Student: The target is a NusG-like N-terminal domain-containing protein from Holdemania: MRWYFVEVEKHHEEDVLELMKSSPFEAFLPKKQRYFKKQVLVTWVERLLFPGTIMITSDFPQAEFTKQFNEWLSQHSDISQWIHLEEKEYFSLQEDERLFLNSLMNEQHVIPISTGFLNEKQLIVESGPLQGLESRIKKIDRHQRTAQVRFQICGQMMLLNLGLIVKQSD

The starting nanobody, numbered sequentially along its chain, is: QVQLQESGGGLVQAGGSLRLSCAASGSVSSRYKMTWYRQAPGKQREWVATMLKDGKAVYASSVEGRFTLSRDNAKNTVYLQMNSLKPEDTAVYYCNLFQGGGSYWGQGTQVTVSS

Co-folded model of the target and the binder:
Amino acid sequence: MRWYFVEVEKHHEEDVLELMKSSPFEAFLPKKQRYFKKQVLVTWVERLLFPGTIMITSDFPQAEFTKQFNEWLSQHSDISQWIHLEEKEYFSLQEDERLFLNSLMNEQHVIPISTGFLNEKQLIVESGPLQGLESRIKKIDRHQRTAQVRFQICGQMMLLNLGLIVKQSD
Amino acid sequence: QVQLQESGGGLVQAGGSLRLSCAASGSVSSRYKMTWYRQAPGKQREWVATMLKDGKAVYASSVEGRFTLSRDNAKNTVYLQMNSLKPEDTAVYYCNLFQGGGSYWGQGTQVTVSS
């Protein structure tokens, strides 16, 4: 099983996801949970993990996926209007990258927010998907409630901002 | 988990008809997507038709109007009625079932259309 990145028009990712329901392809939007507090409003929201992209799950190897997907798009202008249609190869996560990323997600492909505290200036994550992954955290923003986490994506190191609440120390 | 069995392939003359079956067994949900692909010798696999989770069907332009999907939910079976067959429809036909993030394949059934 592979997860292919497909570039789509920004702000139309949900539209593309809906249109993909009428296709032979299985698609989803990876998301992350964020916590926002503004005045008296406390909200939990979901944000796109990779803005401007949609993920497609497939058993096809890269060459076959590329052929199948591009041929299908050529026959479906209702979807192709939102997809950057160039003759190009689509790239999937490597198996270890996919398994790791999927292990952080719930069944809806959403990475939940983590919670932790500082013990002698060291972060200890007590709950959530970042538990045991403190060594991957490069930077914490306590105000924005994010952790900048190192990922390998298509063989390249990336930094993704994931939700983290750092509790007040006693 | 899920096993798929295709049947109904065979030899038929151009203009003839065949009905393919894809029967699913095992832990089959009530909401799955089932797709027919075909592969002719020396060619890449081609999408033919998909039975969507809500029971609607979508077809490749090369087969639309000639092929019809139907589903028997009690038997977890999707049928592909192939009418007005052409020699270019000659291929091994594979069914694929997608449910709960998993993908499952049958072994294929040969369809041969003689001119």

All structures here are models, and every effect on binding is predicted from them rather than measured.

In the binder's CDR3, Ser103 hydrogen-bonds to the target's Asp59. Would S103H likely compromise the binder's hold?

Tutor: Yes, severely, by prediction. The variant has no reliable docked arrangement. A bulky ring may not fit where the small hydroxyl meets Asp59.

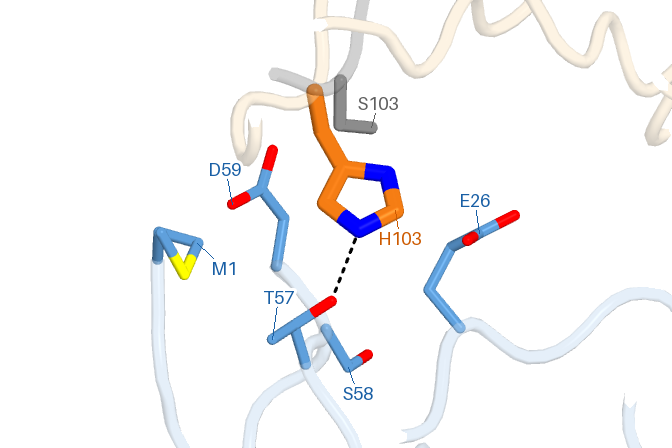
S103H near the target's Ser58 and Asp59, with the old side chain gray, the new one orange and target residues blue. These views use one predicted model apiece and draw its polar contacts as dashes; only those that persist from model to model count as bonds in the text.

Student: The binder's Lys33, in CDR1, hydrogen-bonds to the target backbone at Ser23 and Phe25, lies against Pro24 and forms a salt bridge with Glu26. Is K33W a tighter or looser binder?

Tutor: Far looser, the prediction says, with no convincing binding mode. Tryptophan lacks the charged amino group that can serve several backbone carbonyls and a carboxylate at once.

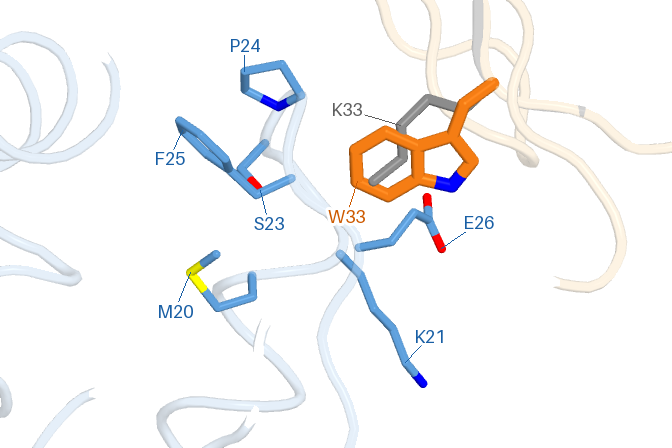
K33W overlaid on the parent's pose, beside target residues Met20, Lys21 and Ser23 to Glu26.

Student: Gly102 in CDR3 only grazes the target's Met1. Is the G102L variant a weaker or stronger partner?

Tutor: Much weaker in the model, which cannot place it with confidence. Perhaps the loop needs glycine's backbone freedom, or there is no room for leucine.

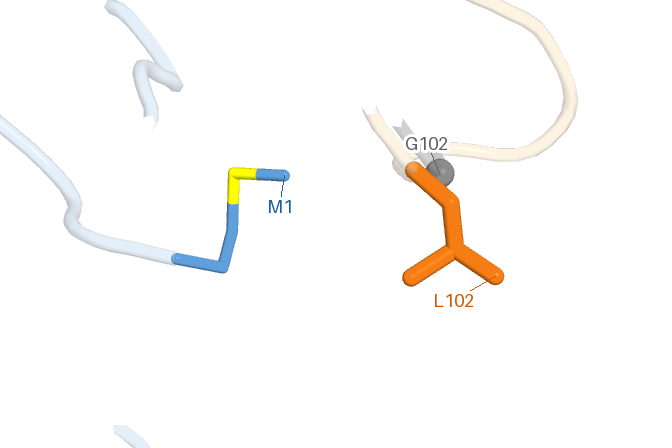
G102L overlaid on the parent's pose, near the target's Met1.

Student: Leu52 in CDR2 rests against the target's Ser22. Is binding worse or better with L52A?

Tutor: Better, as predicted, so this becomes the parent sequence. Alanine just brushes Lys21 and Ser22, but the binder's Lys33 and Thr50 gain contact with Ser23, and its Lys56 with Ser22. Removing bulk probably lets these neighbors settle against the target.

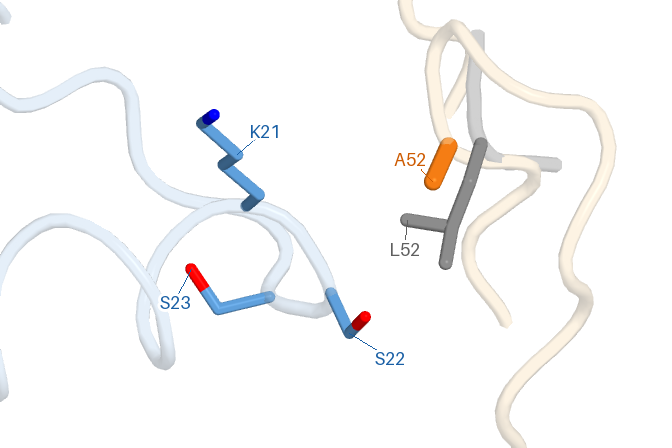
L52A beside the target's Lys21, Ser22 and Ser23.

Student: Back at Gly102, with its faint contact to Met1, would G102R likely weaken the hold?

Tutor: Yes, the expected loss is large, and no dependable pose emerges. Both greasy and charged side chains fare badly, suggesting a problem of space or loop shape.

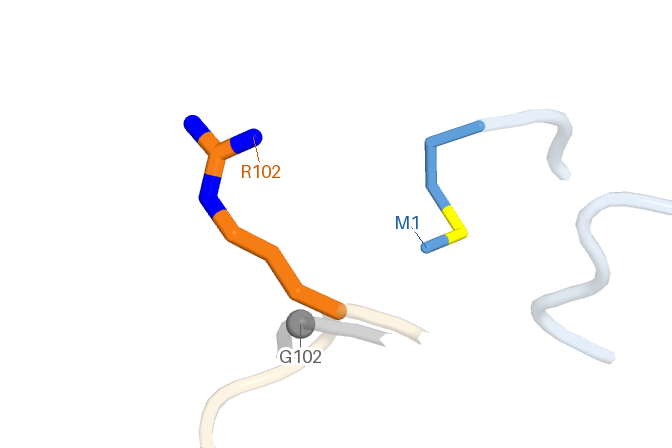
G102R overlaid on the parent's pose, near the target's Met1.

Student: Lys56 in CDR2 now leans on the target's Ser22. Relative to the parent sequence, is K56Q tighter or looser?

Tutor: Neither; predicted affinity is about the same, and lysine stays. Glutamine hydrogen-bonds to Ser22, and the binder's Arg45 picks up contact with Phe60. An exposed hydrogen bond may gain little over bonding to water.

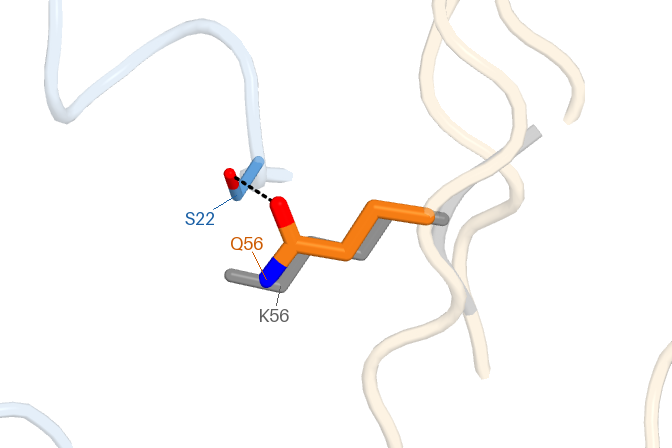
K56Q beside the target's Ser22.

Student: Phe98 in CDR3 lies against the target's Glu26 and Thr57. Does F98N make a weaker or stronger partner?

Tutor: Far weaker, it appears from the model, and its placement is uncertain. Asparagine may be too short to cover the surface the ring occupies.

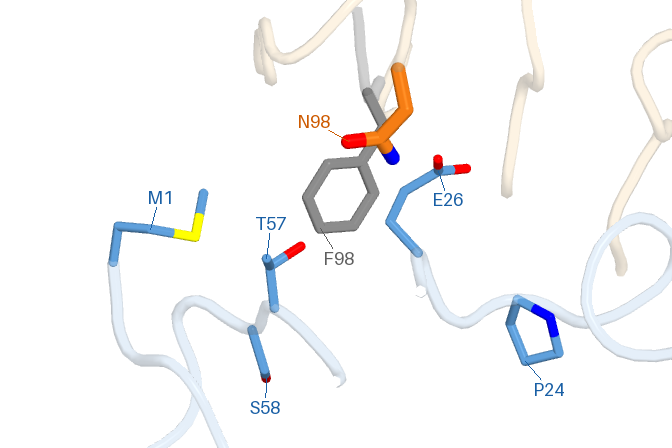
F98N with the target's Met1, Pro24, Glu26, Thr57 and Ser58.

Student: Thr35 in CDR1 sits against the target's Pro24. Is binding worse or better with T35D?

Tutor: The prediction is much worse, without a trustworthy pose. Burying a carboxylate against proline's nonpolar ring would probably cost it water and offer no partner in return.

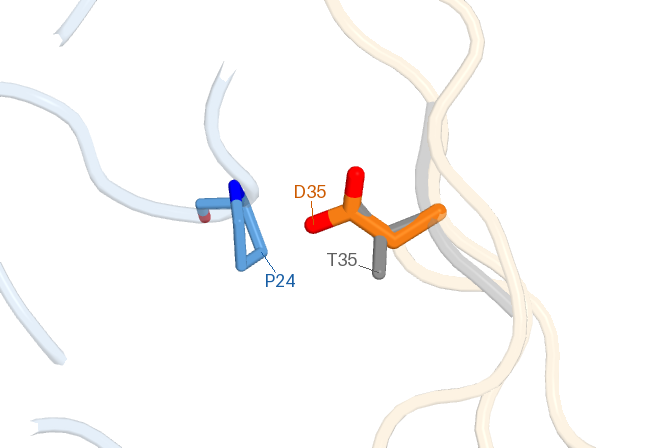
T35D overlaid on the parent's pose, beside the target's Pro24.

Student: Thr50 in CDR2 touches the target's Ser23 and Pro24. Would T50V likely compromise the hold?

Tutor: Yes, the modelled hold loosens. Valine keeps both contacts and the binder's Arg45 gains one with Phe60, but its Lys33 stops packing against Ser23 and Pro24, and its Gln44 against Lys67. Valine is nearly threonine's shape, so the hydroxyl may help organize this patch.

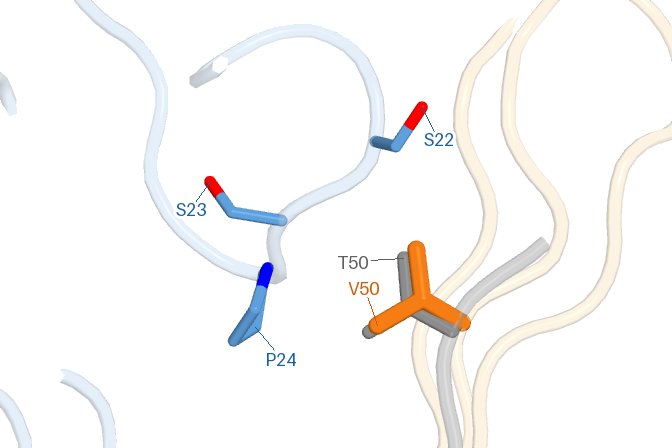
T50V beside the target's Ser22, Ser23 and Pro24.

Student: What about G102S, at the glycine that skims the target's Met1: tighter or looser?

Tutor: Much looser by prediction, again with no settled pose. Since even serine is poorly tolerated, the loop probably needs a conformation or a close fit that only glycine allows.

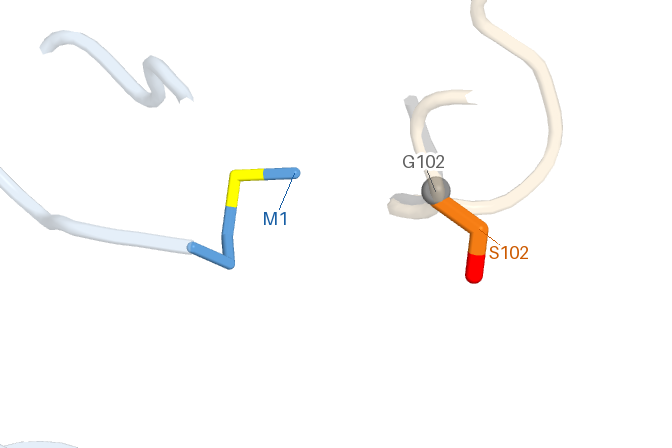
G102S near the target's Met1.

Student: Returning to Phe98, against the target's Glu26 and Thr57, is F98R a weaker or stronger partner?

Tutor: Stronger, according to the model, and it joins L52A in the parent sequence. Arginine still lies along Glu26 and hydrogen-bonds to both the backbone and side chain of Thr57. It seems to combine the reach asparagine lacks with the donors phenylalanine lacks.

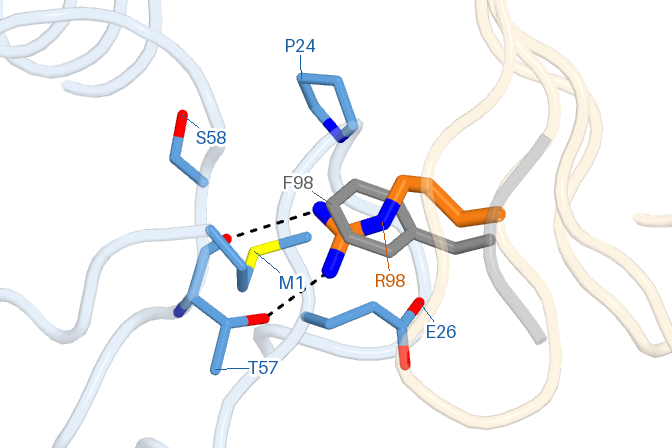
F98R with the target's Met1, Pro24, Glu26, Thr57 and Ser58.

Student: Is binding worse or better with T35I, at the threonine touching the target's Pro24?

Tutor: Far worse, as computed, with no credible docking. Aspartate and isoleucine both fare badly, so this spot probably needs threonine's particular mix of small size and uncharged polarity.

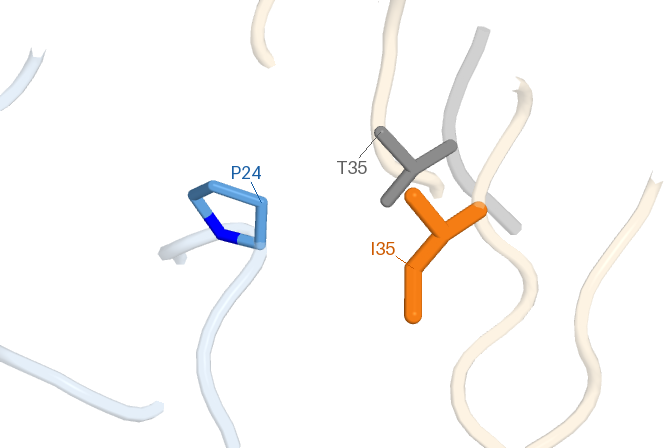
T35I beside the target's Pro24.

Student: Lys33 now bonds to the target backbone at Lys21, Ser23 and Phe25, while still pairing with Glu26. Would K33D likely compromise the hold?

Tutor: Yes, greatly, and the prediction finds no reliable complex. Aspartate cannot donate to those carbonyls and would likely repel Glu26. Together with the tryptophan result, this points to a need for a slender, positive donor.

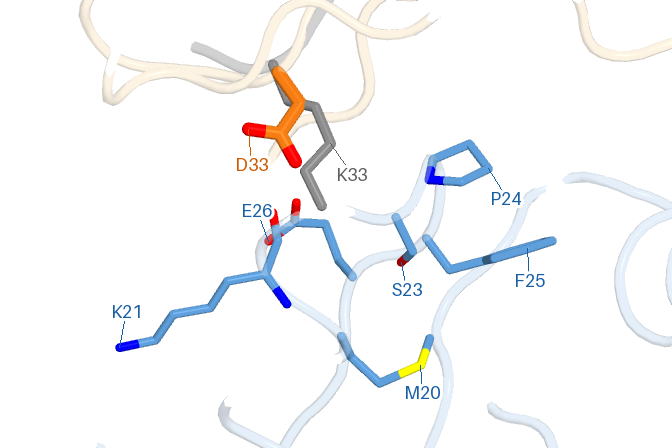
K33D overlaid on the parent's pose, beside target residues Met20, Lys21 and Ser23 to Glu26.

Student: Val58 in CDR2 contacts the target's Ser22 and His76. Is V58T tighter or looser than the parent sequence?

Tutor: Tighter in the prediction, so this mutation is carried forward too. Threonine gives up that packing and hydrogen-bonds to the Ser22 backbone. A similar shape with a well-placed hydroxyl seems to suit this polar edge.

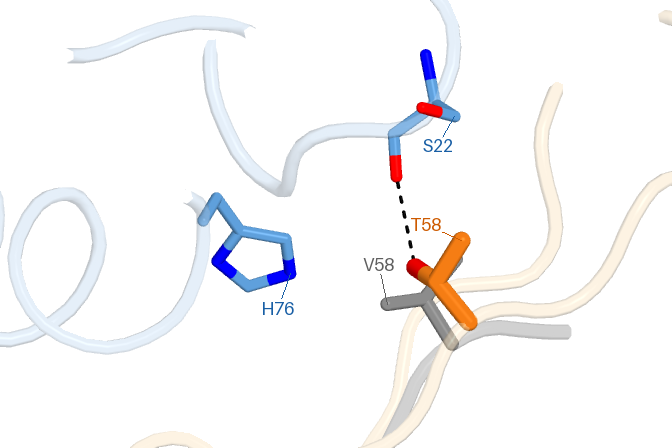
V58T with the target's Ser22 and His76.

Student: Gly101 in CDR3 makes only slight contact with the target's Met1. Is G101D a weaker or stronger partner?

Tutor: Apparently neither in the model, so glycine stays. Aspartate only skims Met1, Trp3, Thr57 and His109. This position seems to have room for a side chain, unlike its neighbor.

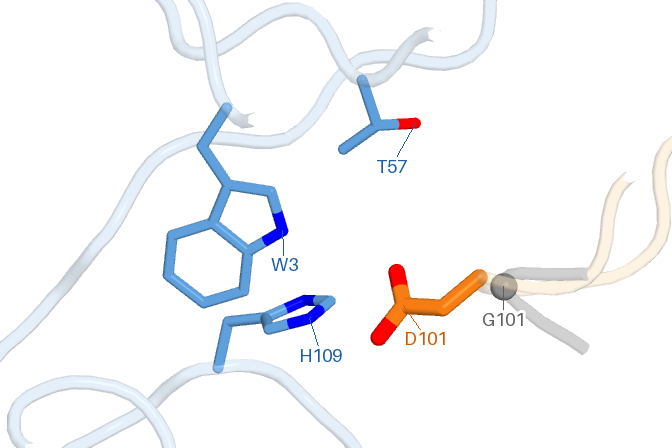
G101D near the target's Trp3, Thr57 and His109.

Student: Ser103 still hydrogen-bonds to the target's Asp59. Is binding worse or better with S103D?

Tutor: Predicted binding is much worse. The new aspartate touches Asp59 and bonds to its backbone, but two negative charges now sit close together, and the binder's Trp105 loses its own hydrogen bond to Asp59. Repulsion likely outweighs the new contacts.

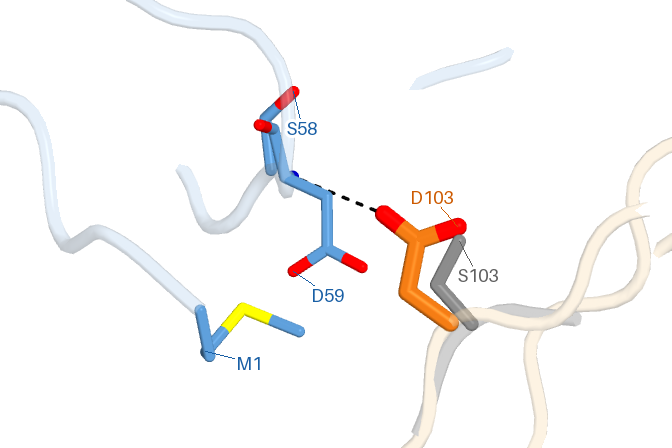
S103D with the target's Met1, Ser58 and Asp59.

Student: Arg98 lies along the target's Glu26 and bonds to Thr57 through both backbone and side chain. Would R98Y likely compromise the hold?

Tutor: Yes, heavily, by prediction. Tyrosine keeps the Glu26 contact and the bond to the Thr57 side chain, but loses the backbone bond. That loss, along with the removal of a positive charge near Glu26, may explain the drop.

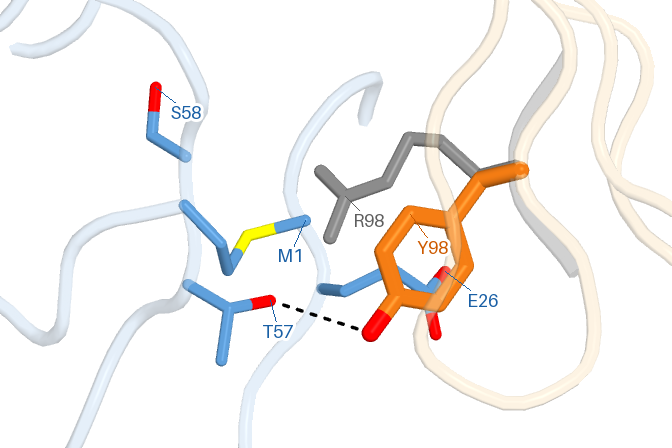
R98Y with the target's Met1, Glu26, Thr57 and Ser58.

Student: Which design comes out best overall?

Tutor: The one carrying L52A, F98R and V58T, predicted to bind far better than the start, with a confidently modelled interface: QVQLQESGGGLVQAGGSLRLSCAASGSVSSRYKMTWYRQAPGKQREWVATMAKDGKATYASSVEGRFTLSRDNAKNTVYLQMNSLKPEDTAVYYCNLRQGGGSYWGQGTQVTVSS

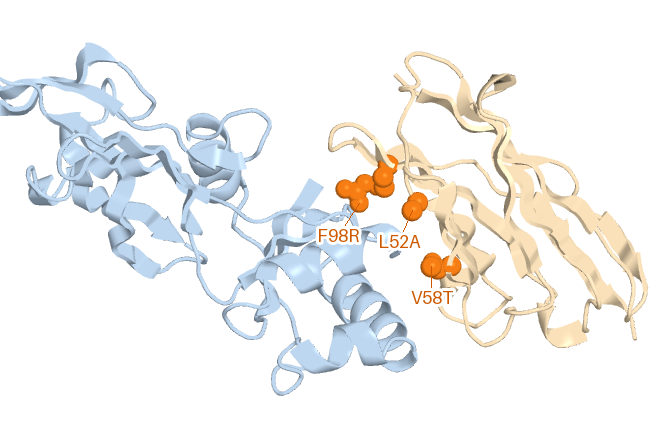
The final complex, with the target pale blue, the binder pale orange and side chains that differ from the start as orange spheres.

Student: What does this target want from a binder?

Tutor: The predictions favor positive, hydrogen-bond-donating side chains around the target's Glu26. The binder's Lys33 pairs with it and bonds to the backbone of Met20, Lys21, Ser23 and Phe25, while Arg98 lies along it and reaches Thr57.

Around the target's Ser22 to Pro24, they favor small residues: threonine at binder positions 35, 50 and 58, and alanine at 52. CDR3 does best keeping Gly102, and Ser103 as a small, neutral partner for Asp59.

Other binder contacts are modelled but untested by mutation. Tyr37, Arg45 and Trp105 gather around the target's Phe60, and Trp47 covers Pro24, Trp72 and His76. Arg45 also pairs with Glu64, and Lys53 with Glu26.

The predictions argue against acidic residues facing Glu26, Asp59 or Pro24, bulky replacements at 33, 35 or 103, a side chain at 102, and trading Arg98 for a short or aromatic residue.